# Designing a minibinder against a Lactococcus Panacea domain-containing protein

The target is a Panacea domain-containing protein from Lactococcus sp.

Target sequence: MKDAITFARYLINKNPSEFNNNFDGNMKLQKMLFFANMVHLSSSGDVLFNDAIQAFEKGCVVENVRTEYYICYENLKSSSENFEYDFSREQYDSLKKVNEIFGHLSAKTLSDLTHEFDFWKLRYENSKNEDGSYDQNKNIITKEDMKNEVEKISNILSIYESNIIPDEKFDVINGIKFYFEDSMKISEDVISKLYEMSSSGELDDDAYSVCYEKNELMVY

Starting binder sequence: SSAERIARIRQLDRQLYVLDDRMEAAENAGDPEGYARAKAEYDEAFEEYQRLFVEELLAQLRRR

Modelled complex:
Amino acid sequence: MKDAITFARYLINKNPSEFNNNFDGNMKLQKMLFFANMVHLSSSGDVLFNDAIQAFEKGCVVENVRTEYYICYENLKSSSENFEYDFSREQYDSLKKVNEIFGHLSAKTLSDLTHEFDFWKLRYENSKNEDGSYDQNKNIITKEDMKNEVEKISNILSIYESNIIPDEKFDVINGIKFYFEDSMKISEDVISKLYEMSSSGELDDDAYSVCYEKNELMVY
Amino acid sequence: SSAERIARIRQLDRQLYVLDDRMEAAENAGDPEGYARAKAEYDEAFEEYQRLFVEELLAQLRRR
């Protein structure tokens, strides 16, 4: 099993502009690593890495990666560009999904999302000493913790997969691309109407969506 | 409702595909005004898409 730093290098390499040498870049990477573990656990029944995940105020953190990023950012970024990645198909698929679902979200939004797990609250609150300080020996999120709430990620993956629109449901008519709604029946009448619209000069853009509303063909 | 939100997310995702194609075509044609219009529509649709997507993620994470 590969170390979390290897997956961190991969995530940085795929979206280098999202992981700057600052607090937000480090925070986003930590949340992406956490969600990558949860996604892989949901999809394949095991985590990507065994490195400890800990409950801090700003959410779930892979502390040894956070420290490496903070102390050795330039070496981490440089090594990400020159690293030979050798993941299984299941590992690549999980990393692709985490990028597509979570990769465009801000560090703050990702932090807020990790707070919604009951195990985060449990481990963070249990780590609090009477004097208000926090004990990092008591804030470790276990594999069992993650397994107990993995259904939350499974639901998100199910919704994500059902919301993907396939590129292949389109047609090109007179150089204009028409994207059809998944449920739409593409009849000769529909094609004829699109030919008429595209030939008449009414359509001045290169791509359109097509659907039926109240039995009327809509092009927009 | 969650169903209404998901339906709107799907509609916006399709719209973003269309607008992305329009921006690419405008660049290839050297049409900066067409690009600017498509980008403005893209940015507005993406903002709503992202807001609804986050709301749906939160709803899923908060389920018992």
């Amino acid at each position: 099993m590969k170390d979390a730093i290897t997956f961190a290098r991969y995530l940085i390499n795929k979206n280098p502009s999202e992981f700057n040498n600052n607090f937000d870049g480090n925070m986003k990477l930590q949340k992406m690593l956490f969600f990558a573990n949860m996604v892989h656990l949901s999809s394949s029944g095991d985590v990507l890495f065994n490195d400890a995940i800990q409950a801090f105020e700003k959410g779930c953190v892979v502390e040894n990666v956070r420290t490496e990023y903070y102390i050795c950012y330039e070496n981490l970024k440089s090594s990400s560009e020159n690293f030979e990645y050798d993941f299984s198909r299941e590992q690549y698929d999980s990393l692709k999904k985490v990028n597509e679902i979570f990769g465009h979200l801000s560090a703050k939004t990702l932090s807020d999302l990790t707070h919604e797990f009951d195990f985060w609250k449990l481990r963070y609150e249990n780590s609090k000493n009477e004097d208000g300080s926090y004990d990092q020996n008591k804030n470790i999120i276990t594999k069992e913790d993650m397994k107990n709430e993995v259904e939350k990620i499974s639901n998100i993956l199910s919704i994500y997969e059902s919301n993907i629109i396939p590129d292949e449901k389109f047609d090109v008519i007179n150089g204009i691309k028409f994207y059809f709604e998944d449920s739409m029946k593409i009849s000769e009448d529909v094609i004829s109407k699109l030919y008429e619209m595209s030939s008449s000069g009414e359509l001045d853009d290169d791509a359109y969506s097509v659907c039926y509303e109240k039995n009327e063909l809509m092009v927009y | 409702s969650s169903a209404e939100r998901i339906a709107r997310i799907r509609q916006l995702d399709r719209q973003l595909y269309v607008l992305d194609d329009r921006m690419e075509a405008a660049e290839n044609a050297g049409d900066p005004e067409g690009y600017a219009r498509a980008k403005a529509e893209y940015d507005e649709a993406f903002e709503e898409y992202q807001r609804l997507f986050v709301e749906e993620l939160l709803a899923q994470l908060r389920r018992r």

All structures and binding changes here are a computer model's predictions, not measurements.

## The first helix and the target's strands

Round 1. What does D13K/Y17R, in the binder's first helix, do to binding?

Result: The pair is predicted to strengthen binding. Binder D13 only grazes target N163, whereas K13 rests on target P166. Y17 has no lasting contact, but R17 lies against target Y179 and forms a salt bridge with E168. Long, positive side chains plausibly suit this region, with its acidic E168. Both mutations enter the parent, the best design so far, on which each new round builds.

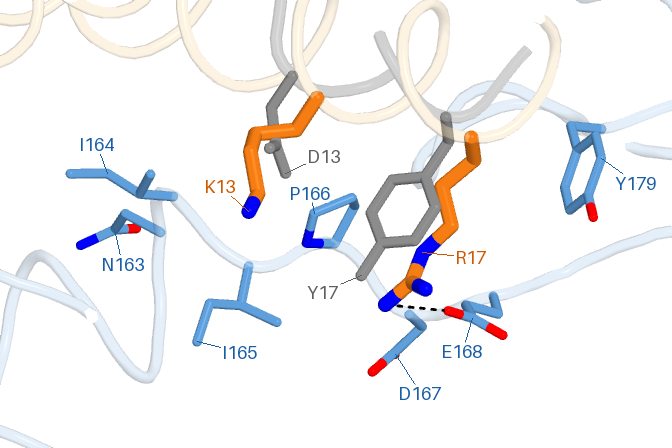
D13K/Y17R near target P166, E168 and Y179, with old side chains gray, new ones orange and target residues blue. Here and below, any dashes link polar atoms that lie close in one sampled model; some don't hold up in repeat predictions, and the text doesn't count them.

## The second helix and the target's helical face

Round 2. How does K13L/F53L/V54I, spanning both binder helices, compare?

Result: Predicted binding is essentially unchanged. L13 trades target P166 for I164. F53 packs against target I101, H104 and I164, while the smaller L53 only brushes I101 and H104. I54 keeps target T109 and adds L105, so gains and losses may cancel. The parent stays.

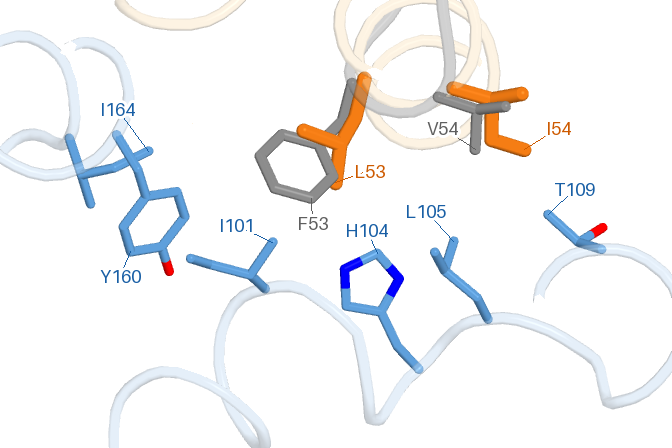
F53L and V54I near target I101, H104, L105 and T109.

Round 3. What about I6L/F53W, which enlarges the ring at binder position 53?

Result: This combination is predicted to strengthen binding. W53 gives up target H104 but keeps I101 and I164, reaches I159 and Y160, and hydrogen-bonds to the backbone of I101. Tryptophan offers a broad face and a ring NH, and phenylalanine has no such donor. L6 keeps target I159 and loses N163. W53 looks the likelier contributor, though it is not tested alone. Both mutations join the parent.

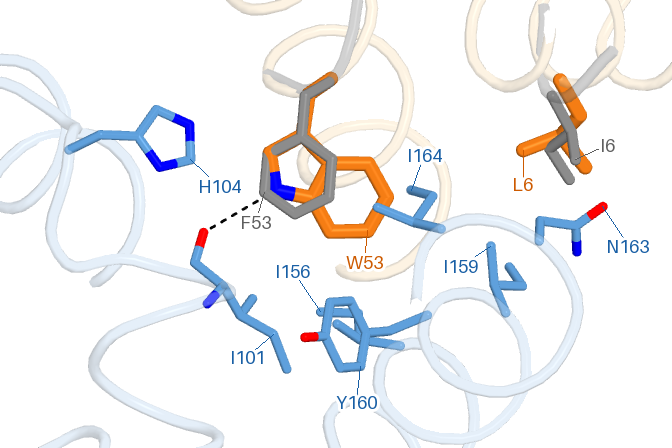
I6L/F53W among target I101, I159, Y160 and I164.

Round 4. How does the binder respond to V18A/Q50R/W53M?

Result: These mutations are predicted to weaken binding greatly. A18 is too short to keep valine's contacts with target Y179, A207, Y208 and S209. R50 loses glutamine's hydrogen bond to the backbone of target H104. M53 retains only target I164, without tryptophan's hydrogen bond. Any of these losses could matter, and the parent stands.

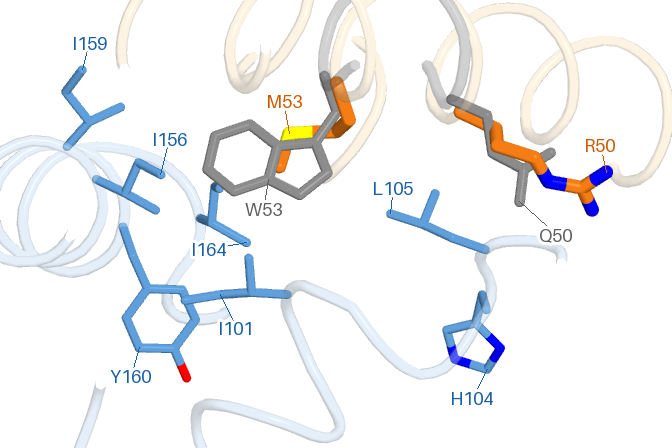
Q50R and W53M near target I101, H104 and I164.

Round 5. What happens with L57I/R62M, toward the end of the second helix?

Result: The model predicts weaker binding. I57 meets the same target residues as leucine: F102, L113 and I156. Neutral M62, however, cannot make arginine's salt bridge with target E116 and hardly reaches it. That is the most visible explanation, although isoleucine's different branching could also count. Neither mutation is kept.

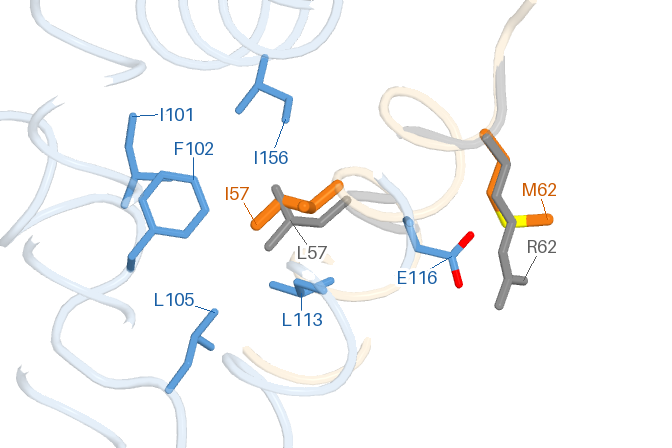
L57I/R62M beside target F102, L113, E116 and I156.

Round 6. What follows from E56K/Q60M, one helical turn apart?

Result: Binding is predicted to weaken. K56 lies on target I159, as glutamate does, and M60 adds target N155 to glutamine's I156 and I159. Binder K13 loses target I164, but the local contacts offer no clear reason for the decline. The parent is retained.

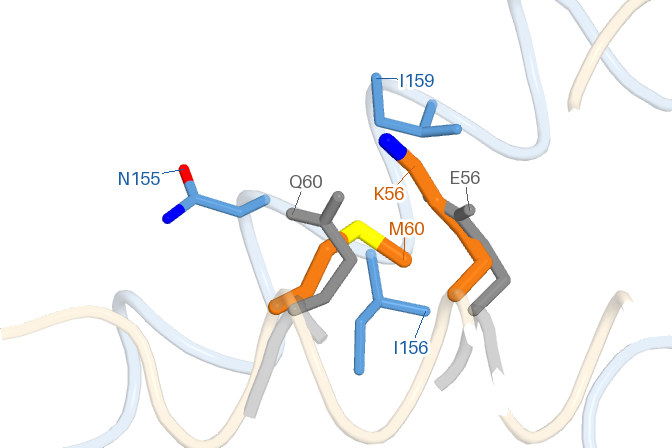
E56K/Q60M beside target N155, I156 and I159.

Round 7. Where does Q11L/E56R, with a mutation in each helix, take the design?

Result: It is predicted to weaken binding. Leucine cannot make Q11's hydrogen bond to target Y220. R56 stays on target I159, but binder L6 loses that residue, and binder I9 and K13 lose target I164. The first helix may sit less snugly, so far as these contacts show. Both mutations are dropped.

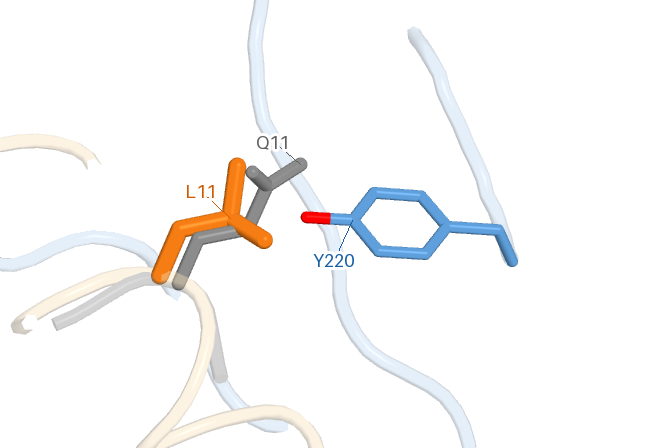
Q11L next to target Y220.

Round 8. What is the effect of W53F/L61A, both in the second helix?

Result: A large weakening of binding is predicted. The model cannot place this binder with confidence, so only the old contacts can guide us. In the parent, L61 nestles among target L113, E116, F117 and I156, a space alanine is unlikely to fill. Phenylalanine cannot supply W53's hydrogen bond, but earlier designs bind in the model with F53, which casts more suspicion on L61A. The parent stays.

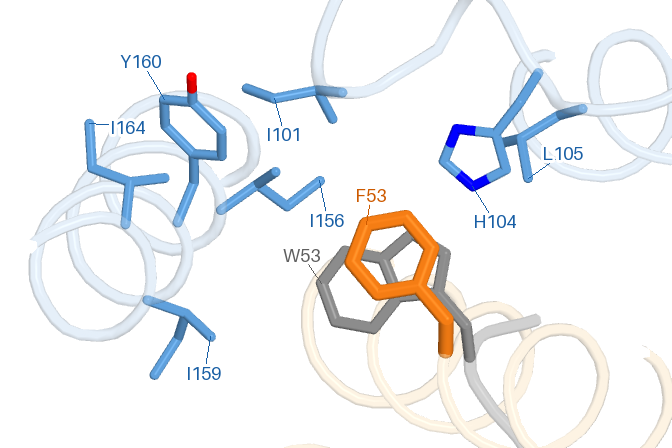
W53F near target I101, I159, Y160 and I164.

## Both helices, from target E116 to Y179

Round 9. How does I9P/D21E/L58A fare?

Result: The trio is predicted to weaken binding. E21 preserves aspartate's salt bridge with target K177 and hydrogen bond to Y179. P9 loses isoleucine's contact with target I164, and proline tends to disrupt helices. A58 leaves target E116 and scarcely meets L113, both of which leucine covers. Positions 9 and 58 are thus the likelier culprits, and nothing carries forward.

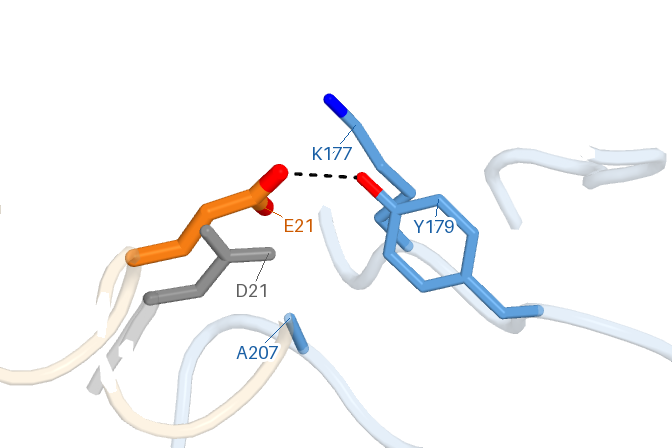
D21E near target K177 and Y179.

Round 10. And D21R/Q50L/L58F, which includes a charge reversal?

Result: Together they are predicted to strengthen binding. R21 switches the salt bridge from target K177 to E168 while staying against Y179. L50 exchanges glutamine's hydrogen bond for packing on target L105 as well as H104. The larger F58 adds target D112 to L113 and E116. Elsewhere, binder R14 and R17 gain target I165, while Q11 loses its bond to target Y220. Better charge pairing and wider hydrophobic coverage may both help, and all three mutations enter the parent.

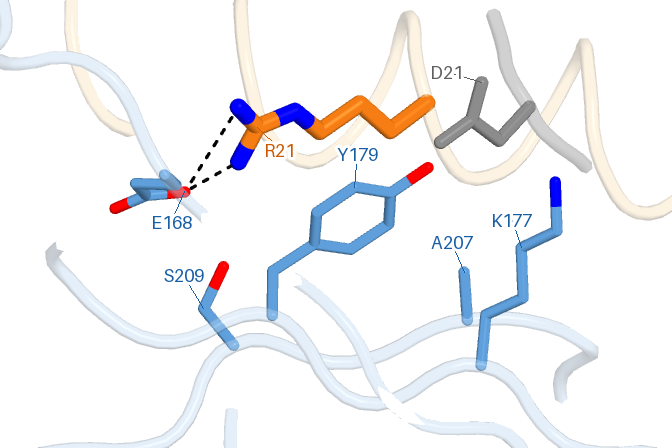
D21R with target E168, K177 and Y179.

Round 11. What does I9L/W53F do in this parent?

Result: Predicted binding weakens. Position 9 has little to do with the target as either residue. F53 still touches target I101 but loses I159 and the backbone hydrogen bond. Binder L50 and L57 also lose target H104 and F102, respectively. This supports the inference that tryptophan helps seat the second helix, and the parent is unchanged.

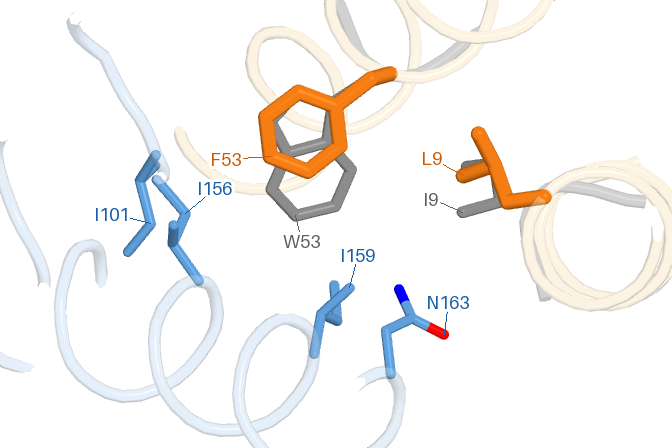
I9L/W53F near target I101, I159 and N163.

## Position 60 and the edges of the interface

Round 12. What comes of D20Y/Q60R?

Result: The pair is predicted to weaken binding sharply. The binder adopts a different pose, in which Y20 meets target I165 and P166, whereas D20 has no regular partner. R60 loses glutamine's packing on target I156 and I159, perhaps because a long, charged side chain suits that hydrophobic surface poorly. The variant is set aside.

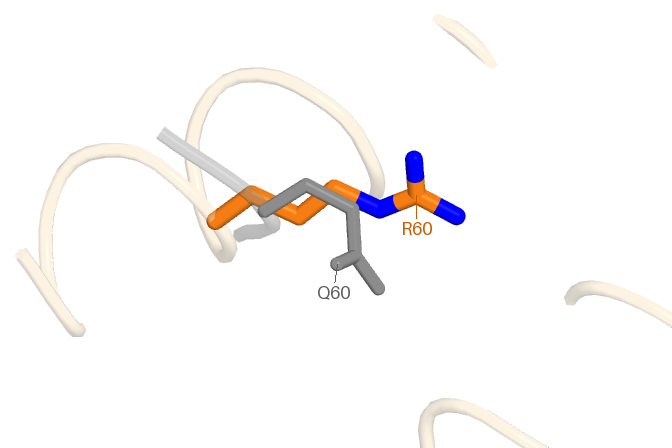
Q60R, with the old binder laid onto the new pose and no target residue close enough to draw.

Round 13. How does the same arginine behave in E24R/Q60R?

Result: Here too, binding is predicted to be much weaker. The pose changes, and R60 again leaves target I156 and I159. Position 24 holds no stable contact before or after. The repetition points toward Q60R without clearing E24R, and neither is adopted.

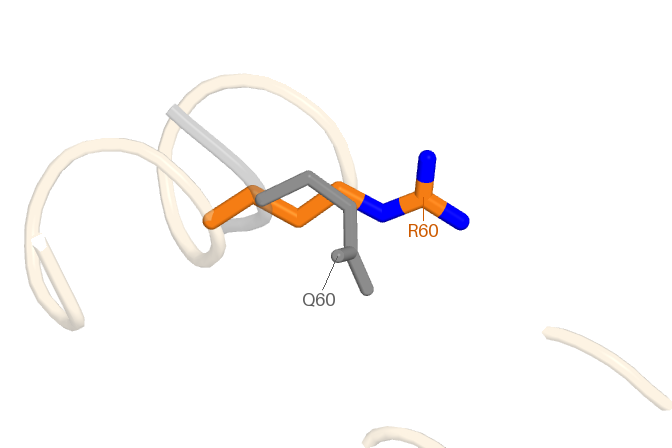
Q60R, with the old binder overlaid on the new pose and no target residue near enough to show.

Round 14. What if Q60 stays and the mutations are E24R/Y42F?

Result: This is predicted to weaken binding substantially. Neither position contacts the target consistently in either design, yet the pose shifts. Binder V18 loses target Y220, R21 loses its packing on target E168, and R22 its packing on target D205. Direct contacts do not explain the shift, though extra positive charge near R21 might. E24R could therefore share the blame in round 13. The parent stands.

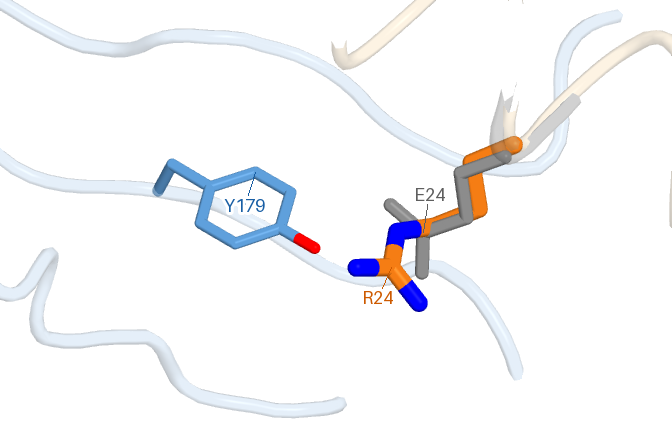
E24R near target Y179, with the old binder laid onto the new pose.

## Target D205 and the helical face

Round 15. What does R22E/L61A do, at opposite ends of the interface?

Result: Binding is predicted to weaken greatly, and no reliable pose emerges. In the parent, R22 forms a salt bridge with target D205 and hydrogen-bonds to the backbones of A207 and Y220. Glutamate would be expected to repel D205. L61A again removes a side chain that packs among target L113, F117 and I156. Either could be enough, and both are discarded.

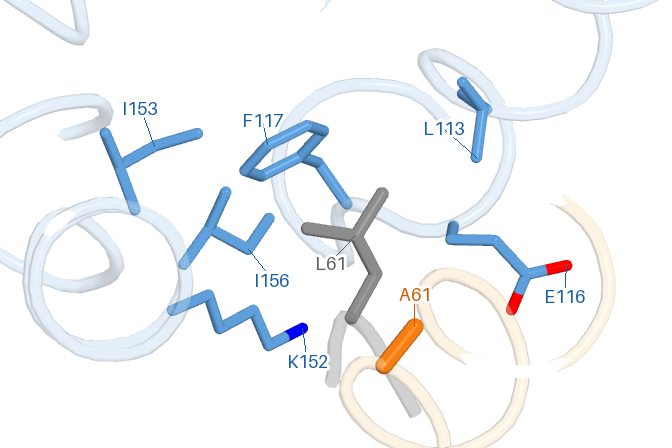
L61A among target L113, F117 and I156, with the variant laid onto the earlier design's pose.

Round 16. What about the conservative substitutions L50V/E56Q?

Result: They are predicted to weaken binding severely, leaving the binder's placement uncertain. In the parent, L50 covers target H104 and L105, and E56 lies on target I159. Valine is shorter and less favorable in helices, and glutamine removes a charge, but the old contacts hardly explain so large an effect. The parent is kept.

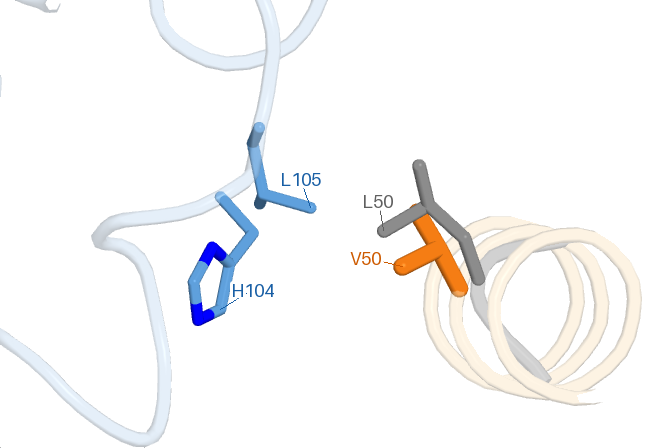
L50V near target H104 and L105, with the variant placed on the earlier design's pose.

Round 17. How does L6E/E56Y, which moves an acid between the helices, turn out?

Result: It is predicted to weaken binding. E6 still touches target I159, putting a charge beside a hydrophobic side chain. Y56 keeps target I159, adds I156 and hydrogen-bonds to the backbone of N155. Meanwhile, binder R17 and R21 lose packing on target E168, and L50 loses target H104. Those losses may outweigh the local gain, and the parent stays.

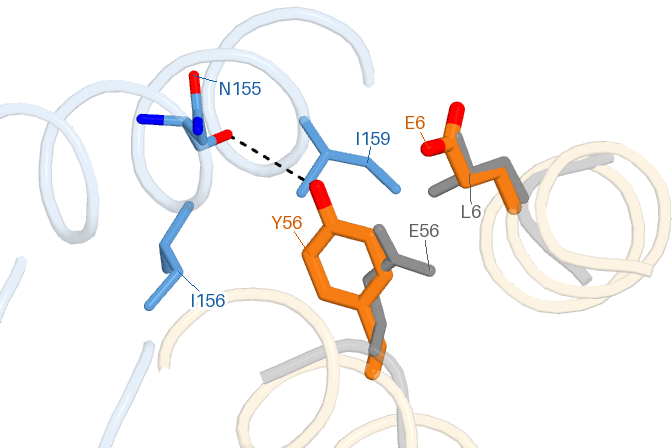
L6E/E56Y beside target N155, I156 and I159.

## The whole interface

The best design comes from round 10 and carries I6L/D13K/Y17R/D21R/Q50L/F53W/L58F. It is predicted to bind far more strongly than the starting binder, with a confidently modelled interface.

Final binder sequence: SSAERLARIRQLKRQLRVLDRRMEAAENAGDPEGYARAKAEYDEAFEEYLRLWVEELFAQLRRR

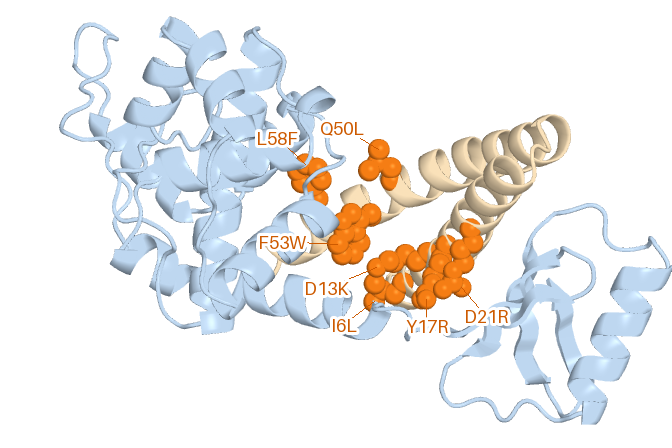
The final complex, with the target pale blue, the binder pale orange and side chains that differ from the start as orange spheres.

The predictions favor a binder with a hydrophobic face on the target's helices and positive charges on its strands and loops. On the second helix, that means L50 against target H104 and L105, and W53 packing on and hydrogen-bonding to target I101. L57, F58 and L61 gather around target L113, Q60 lies across target I156 and I159, and R62 pairs with target E116. On the first helix, the model favors arginines at 17 and 21 near target E168, and R22 at target D205.

Mutations are always tested in combination, so single-position preferences remain inferences. The predictions argue against shrinking binder residues 18, 50, 53, 58 or 61, putting proline at 9 or an acid at 6, and removing the positive charge at 22 or 62. They also disfavor arginine at 24 or 60, and every variant that replaces E56 is predicted to bind less well.